The binder covers a patch of a Morganellaceae phage tail assembly protein made up of a helical face, a neighboring loop rich in small polar residues, and a stretch of the C-terminal tail. It is an 84-residue helical minibinder.

Target sequence: MEKTKVVQLSKPIESNDGKEVYTEIHLHEPALIEVEQFYDAQAKSPNSSLPAMRLLIALVSNIPESVLKKMAITDFNVCREYLLVFLSGNPDFSSGSD

Starting binder: MSEKDQALRRGLIIAVWELKHRYPDPESQRRIERIVEEAERIAKEEGSLKAARYLLKELVRLMGGEPEPEEIRELRQAVKEAAQ

Here is the predicted structure of the unmutated complex.
């Protein structure tokens, strides 16, 4: 049961003022208001969910969007996968052989 | 679970989500749901790589020649790497 997740960044990112370097991002389970903000943003971007997801990551990590824009896409997708669990439940593509 | 398997399954989830977003009409939604259900069955019975190849093929067919979003290109790359 993951109420929080720590995502290790493959490439560090810096705060806008240069005073902090993030080597990891701490995400928490979104509250209802954060999910509402995500869906509002998603409705404004019918061809891509990336801007809305960047907003959601910002809301649940307390890192500004402008800083998050510096993330490697693979790191961003780790964050996206975690957060999608709370939005709709993810399909299960695991193999039946354990 | 290997890092390649994790990346592959992550790519599948993200591609499905993005296409559901892009094609909100009920007909496309039902088609995507059927594709996902079959891919889940294939993953369980034949493995995640075969499921990923099936899902990728069917999602591209659904797009009908429209430009591929980055998530589809990323899934294609994950499939390639998992096959090596």
């Amino acid at each position: 049961m993951e109420k929080t997740k720590v995502v290790q960044l493959s490439k560090p990112i810096e705060s806008n003022d240069g005073k902090e370097v993030y080597t990891e991002i701490h995400l928490h389970e979104p509250a209802l208001i954060e999910v509402e903000q995500f869906y509002d943003a998603q409705a404004k971007s019918p061809n891509s969910s990336l801007p809305a997801m960047r907003l959601l990551i910002a809301l649940v990590s307390n890192i500004p969007e402008s800083v998050l824009k510096k993330m490697a896409i693979t790191d961003f997708n780790v964050c996206r996968e975690y957060l999608l669990v709370f939005l709709s439940g993810n399909p299960d593509f695991s193999s039946g052989s354990d | 679970m290997s890092e390649k398997d994790q990346a592959l399954r992550r790519g599948l989830i993200i591609a499905v989500w993005e296409l559901k977003h892009r094609y909100p009409d009920p007909e496309s939604q039902r088609r995507i749901e059927r594709i996902v259900e079959e891919a889940e069955r294939i993953a369980k019975e034949e493995g995640s790589l075969k499921a990923a190849r099936y899902l990728l093929k069917e999602l591209v067919r659904l797009m009908g020649g429209e430009p591929e979003p980055e998530e589809i290109r990323e899934l294609r790359q994950a499939v390639k790497e998992a096959a090596q």

All the structures and binding effects here are computed, and none has been measured. Each step makes one change to the template, meaning the best design so far, and only an improvement is carried forward.

At the start, binder helix 1 runs across the site, from the target's tail around Phe93, past its helix bearing Asn77, Arg80 and Glu81, to its loop at Ser45 to Ser48. Binder helices 2 and 3 also meet the tail, while helix 4 reaches the helical face.

The first step is Arg10→His, and the predicted call is far worse. In helix 1, Arg10 lies against target Asn77, Val78 and Glu81 and forms a salt bridge with the glutamate. With histidine, the binder cannot be placed reliably. Histidine is shorter and mostly uncharged, so it probably lacks both the reach and the charge to pair with Glu81.

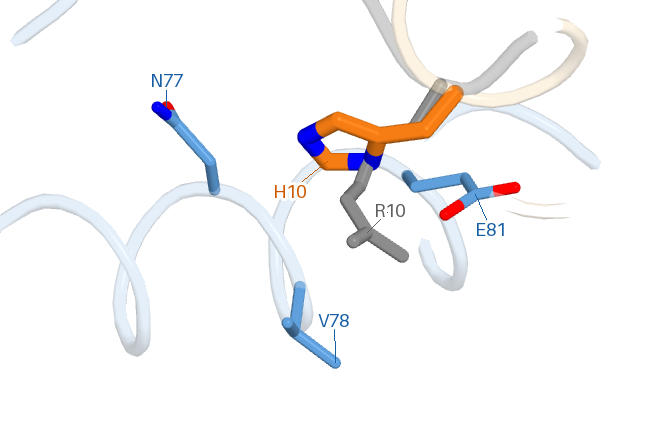
Arg10→His near target Asn77, Val78 and Glu81, with the old side chain gray, the new one orange and target residues blue. Only one of the repeated predictions is pictured each time, with dashes for its possible hydrogen bonds; the text counts only contacts that most of the models share.

Arg9→Gln is predicted to weaken binding to the target sharply. Arg9, next door in helix 1, rests on Phe93 and Ser94 of the target's tail, and the variant has no dependable bound structure. The tail carries aspartates, so a long, positive side chain may suit it better than a shorter, neutral amide.

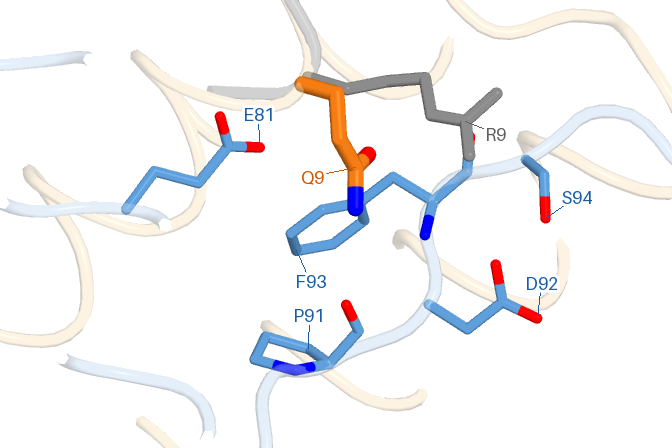
Arg9→Gln, laid onto the template's pose, with target Glu81 and Pro91 through Ser94.

With Val16→Leu, predicted affinity is greatly diminished versus the template. Val16 in helix 1 only grazes target Phe93, and the variant's placement is uncertain, so the contacts don't explain the loss. One possibility is that the larger leucine disturbs the binder's own packing near that ring.

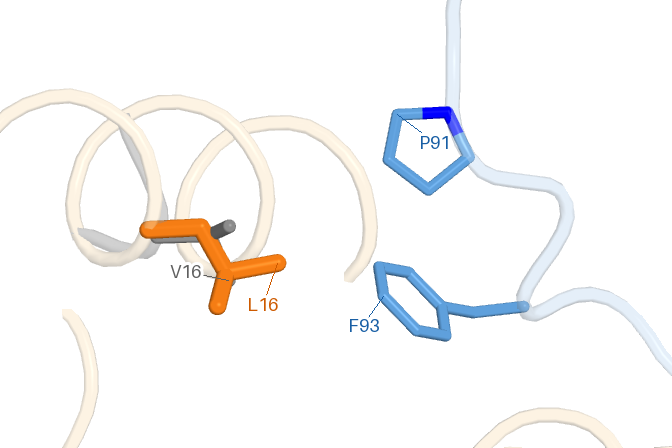
Val16→Leu beside target Pro91 and Phe93.

Think of Ser48→Tyr as a downgrade to modelled binding. The binder's Ser48, in helix 3, hydrogen-bonds to the backbone of target Phe93. No convincing complex emerges with tyrosine, whose hydroxyl sits at the far end of a bulky ring and probably cannot make the same close bond.

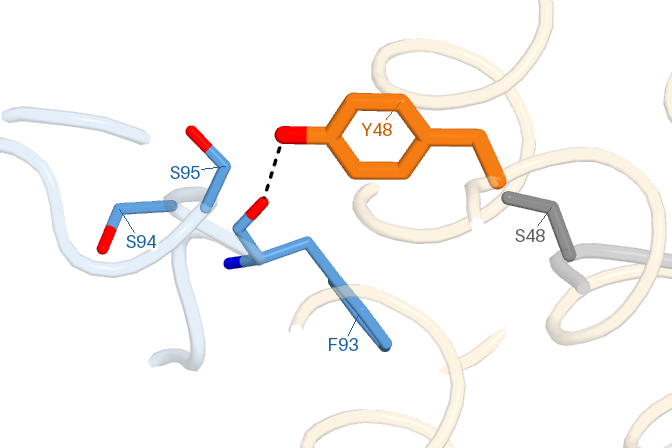
Binder Ser48→Tyr with target Phe93, Ser94 and Ser95.

Set against the template, Glu40→Gln is predicted to outperform it, and it is carried forward. Both side chains, from helix 2, touch target Phe93 and hydrogen-bond to the backbone of target Asp92. Glutamine gives up a contact with target Pro91, while binder Val36 gains one with Phe93 and binder Trp17 loses target Leu87. The likely benefit is keeping the shape while removing a negative charge next to an acidic tail. An amide can also donate hydrogen bonds, which a carboxylate cannot.

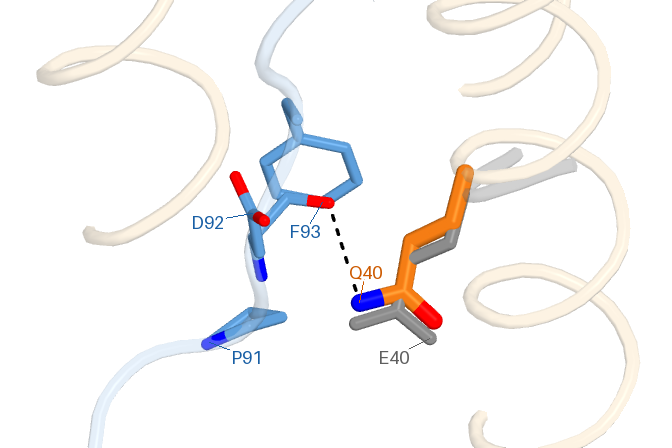
Glu40→Gln against target Pro91, Asp92 and Phe93.

Under Arg9→Lys, computed binding is roughly preserved, so the template keeps arginine. In this template Arg9 touches target Ser94 and pairs with target Asp98. Lysine retains that salt bridge, hydrogen-bonds to Ser94 and leans on target Phe93, while binder Trp17 trades target Ser49 for Leu87. Taken with the glutamine result, this suggests that a long cation is what counts here.

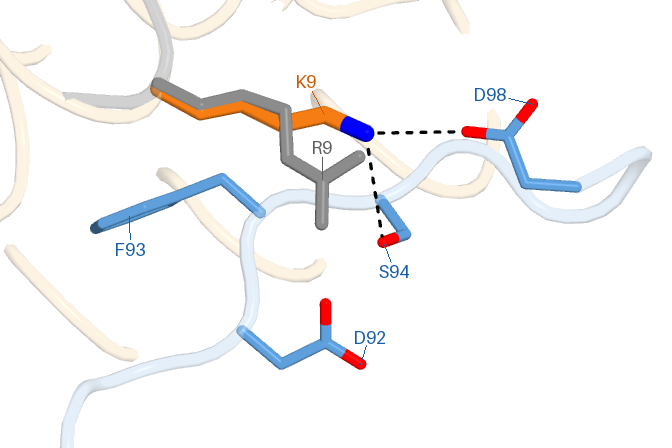
Arg9→Lys with target Asp92, Phe93, Ser94 and Asp98.

For Leu12→Ile, the predicted call is much worse. Leu12 in helix 1 sits against target Phe93, and its isomer yields no trustworthy docking. Isoleucine is just as greasy but branches next to the backbone, which may fit the ring poorly and is less favorable in a helix.

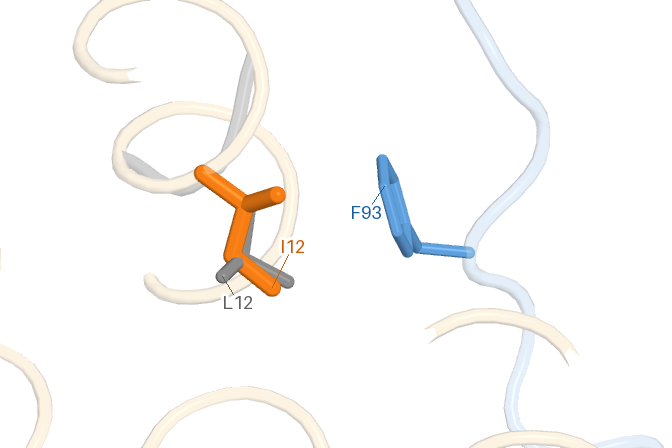
Leu12→Ile next to target Phe93.

His21→Ser is expected to weaken binding to the target. From the far end of helix 1, His21 contacts target Gln42, Pro46, Ser48 and Ser49 and hydrogen-bonds to the backbone of Ser45 and Pro46. Serine merely brushes Gln42 and Pro46. Binder Trp17 also loses target Gln42, and binder Glu18 loses target Ser48. Serine seems too small to replace a ring that both fills this loop and bonds to it.

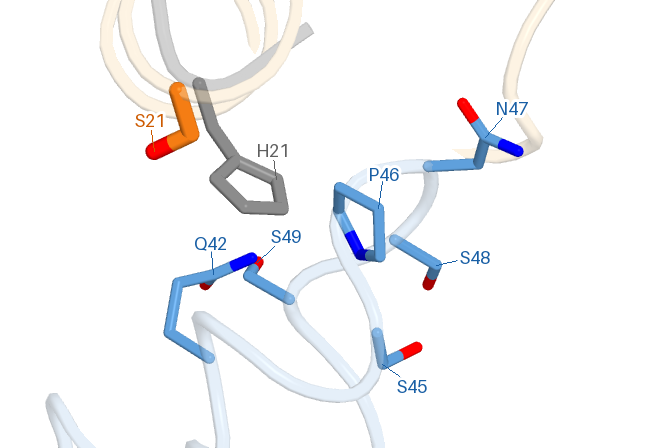
His21→Ser with target Gln42 and Ser45 through Ser49.

With Gln40→His, computed affinity falls far below the template's. Gln40 bonds to the backbone of target Asp92 and touches Phe93, whereas the histidine variant has no well-defined binding mode. A rigid ring probably cannot put its polar atoms where the flexible amide does.

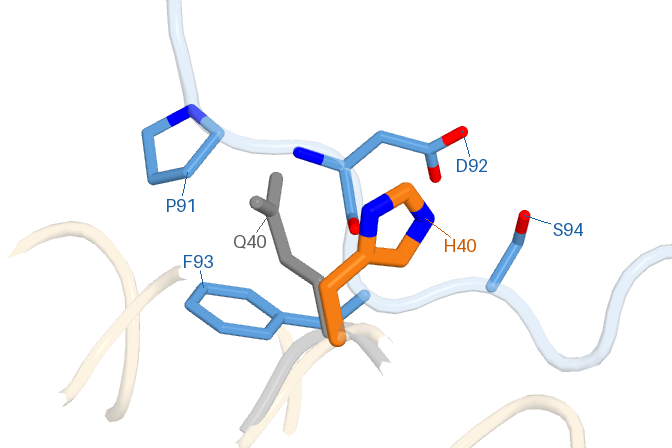
Gln40→His, laid onto the template's pose, with target Pro91 through Ser94.

Think of Leu12→Met as an upgrade to predicted binding, and one that joins Gln40 in the template. Methionine rests on target Phe93 just as leucine does, and elsewhere binder Glu74 loses its hydrogen bond to target Asn77, so the contacts don't account for the gain. An unbranched, flexible chain may simply mold to the ring better.

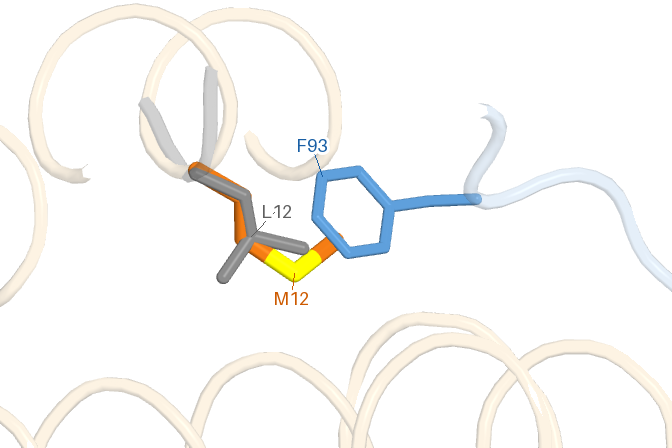
Leu12→Met next to target Phe93.

Compared with this template, Gln40→Lys is predicted to roughly match it, and glutamine stays. Lysine keeps the contact with target Phe93 but drops the bond to the Asp92 backbone, and binder Ile13 loses target Pro91. That bond therefore looks dispensable, perhaps because a positive charge near the acidic tail compensates.

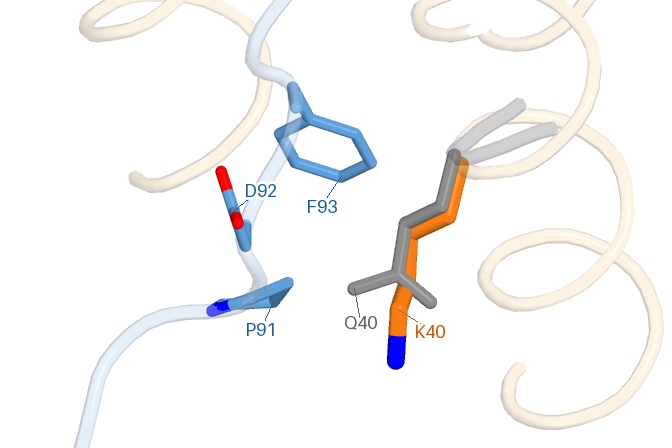
Gln40→Lys against target Pro91, Asp92 and Phe93.

Under Arg9→Lys, now tried alongside Met12, modelled binding is again about preserved, and the change is not kept. This time arginine and lysine each just lie against target Phe93. The salt bridge to target Asp98 comes and goes between models, so general attraction to the tail is a safer explanation than one fixed pairing.

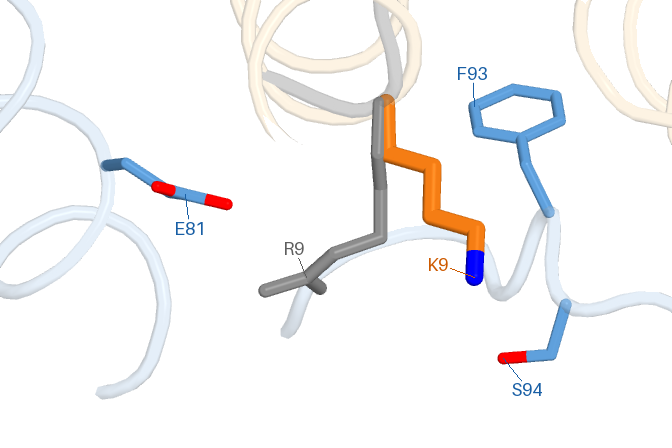
Arg9→Lys with target Glu81, Phe93 and Ser94.

For Glu18→Asp, the predicted call is no real difference, so glutamate remains. Glu18 in helix 1 hydrogen-bonds to both the side chain and the backbone of target Ser49, and the shorter aspartate keeps only the side-chain bond. Binder Glu71 picks up a bond to Ser49, which may compensate, while binder Trp17 loses its contact with target Gln42 and its bond to Ser88.

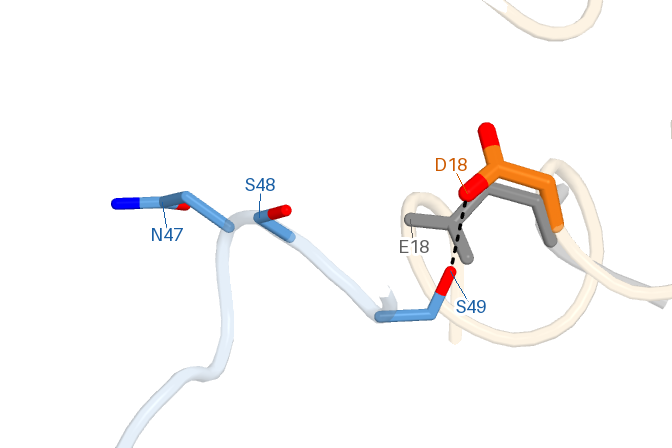
Glu18→Asp beside target Asn47, Ser48 and Ser49.

Trp17→Ala is predicted to strengthen binding to the target, and it enters the template. The tryptophan in helix 1 touches target Phe38, Gln42, Ser49 and Leu84 and hydrogen-bonds to Ser88. Alanine keeps only Leu84, while binder Glu18 gains a salt bridge with target Arg80. Plausibly the indole is too big for the space, and trimming it lets the helix settle. A residue can touch many neighbors and still fit badly.

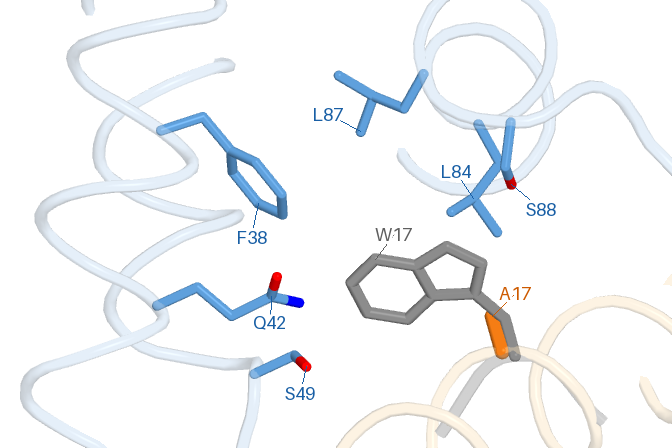
Trp17→Ala among target Phe38, Gln42, Ser49, Leu84, Leu87 and Ser88.

With Met12→Trp, expected affinity is severely diminished versus the template. Met12 nestles against target Phe93, and with tryptophan no reliable complex is found. The indole probably takes up room that the target's ring needs. Across the residues tried here, shape appears to matter more than hydrophobicity alone.

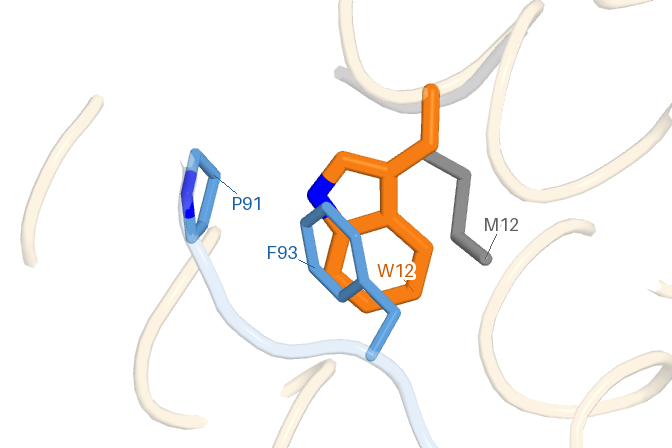
Met12→Trp, laid onto the template's pose, with target Pro91 and Phe93.

Think of Lys44→Leu as a neutral change for predicted binding, which leaves lysine in the template. This helix 2 position hydrogen-bonds to target Gly96 backbone to backbone, and leucine does the same, although binder Gln40 loses some packing against target Asp92. A main-chain contact would explain why the side chain makes so little difference.

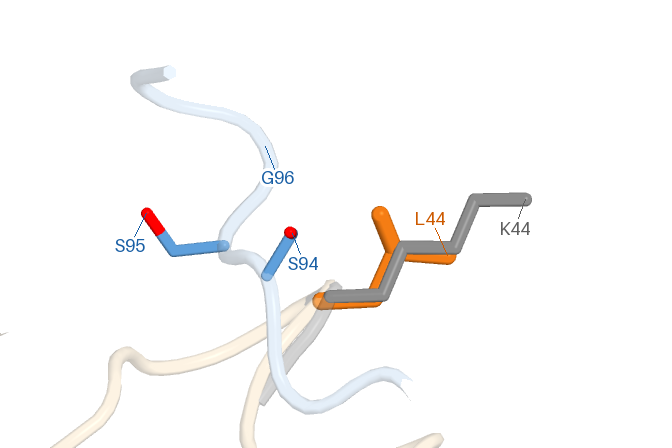
Lys44→Leu near target Ser94, Ser95 and Gly96.

Set against the template, Ile14→Leu is predicted to underperform it by a wide margin. Ile14 in helix 1 lies on target Asn77 and Arg80, and the leucine variant cannot be positioned with any confidence. Moving the branch outward presumably spoils a close fit against the target helix. Binder position 12 prefers leucine to isoleucine, so the choice between these isomers depends on the site.

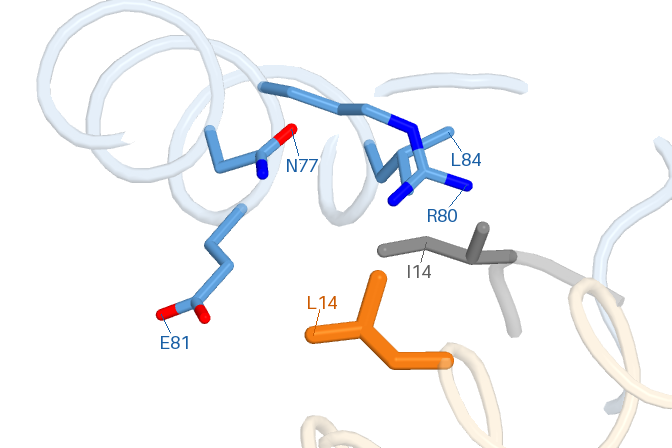
Ile14→Leu against target Asn77, Arg80, Glu81 and Leu84.

Under Glu74→Tyr, computed binding is improved, and the change is kept. The binder's Glu74, in helix 4, hardly reaches target Ile73 and Asn77, whereas tyrosine lies against target Thr74 and Asn77. Binder Glu70 also gains a hydrogen bond to Asn77 and a salt bridge with target Arg80, while binder Glu18 loses its own bridge to Arg80 and Gln40 loses packing against target Asp92. The ring seems to seat helix 4 more firmly, so part of the benefit may be indirect.

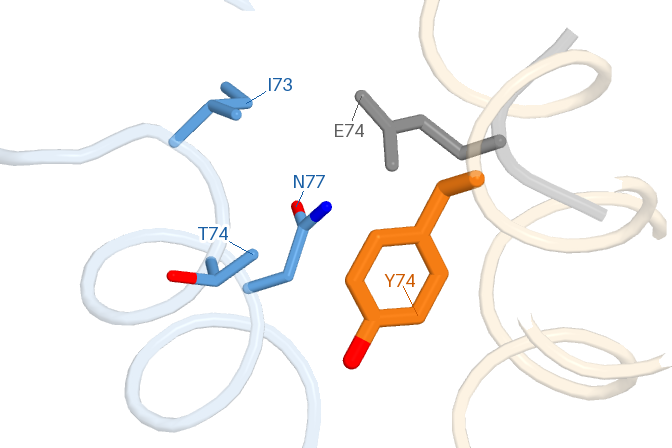
Binder Glu74→Tyr with target Ile73, Thr74 and Asn77.

For Glu71→Gly, the predicted call is far worse. Glu71 in helix 4 lies along target Arg80 and forms a salt bridge with it, while glycine makes no lasting contact. Binder Glu18 now pairs with Arg80, but loses its packing against target Ser48 and Ser49 and its bond to the Ser49 backbone. Removing one acid thus appears to disturb two patches, and glycine may loosen the helix as well.

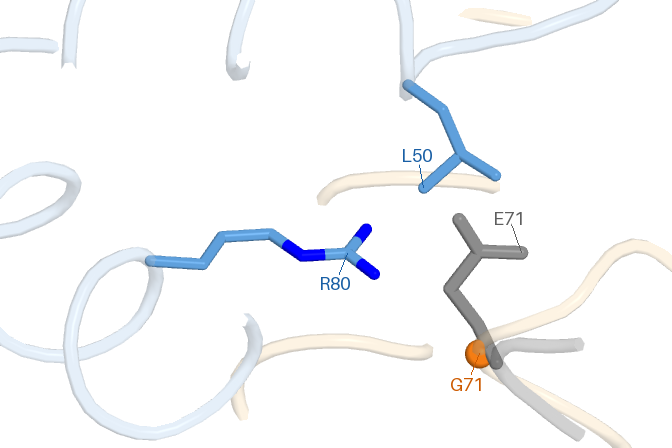
Glu71→Gly near target Leu50 and Arg80.

The best design overall is Leu12→Met/Trp17→Ala/Glu40→Gln/Glu74→Tyr. It is predicted to bind far better than the start, and its interface is modelled with confidence.

Final binder: MSEKDQALRRGMIIAVAELKHRYPDPESQRRIERIVEEAQRIAKEEGSLKAARYLLKELVRLMGGEPEPEEIRYLRQAVKEAAQ

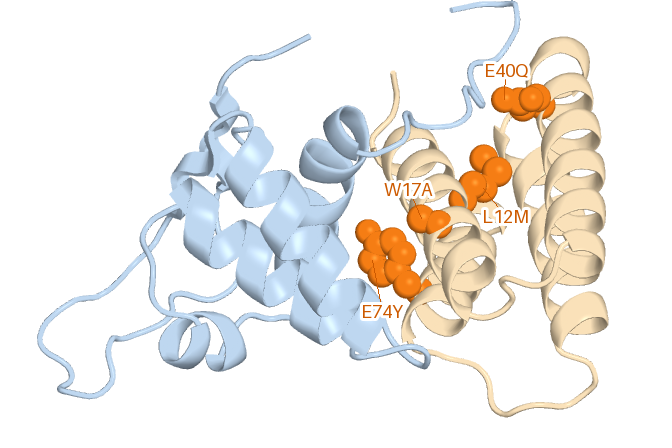
The whole final complex, with the target pale blue, the binder pale orange and the side chains that differ from the start as orange spheres.

At the target's tail, the predictions favor a snug pocket around Phe93, lined by binder Met12, Ile13, Val36, Ala39, Gln40 and Ala43. Methionine does best at binder position 12, with valine kept at 16 and serine at 48. Nearby, they favor arginine or lysine at 9 and a flexible, non-acidic residue such as glutamine or lysine at 40. Position 44 bonds through its backbone and accepts lysine or leucine.

On the target's helical face, the predictions favor binder Arg10 opposite Glu81, isoleucine at 14, a small residue at 17, glutamates at 70 and 71 facing Arg80, and tyrosine at 74. At the target's loop, they favor histidine at binder position 21 and either acid at 18. The changes they argue against are removing the charge at 9, 10 or 71, putting bulky rings at 12, 17, 40 or 48, shrinking His21, and treating similar aliphatic residues as interchangeable at 12, 14 or 16.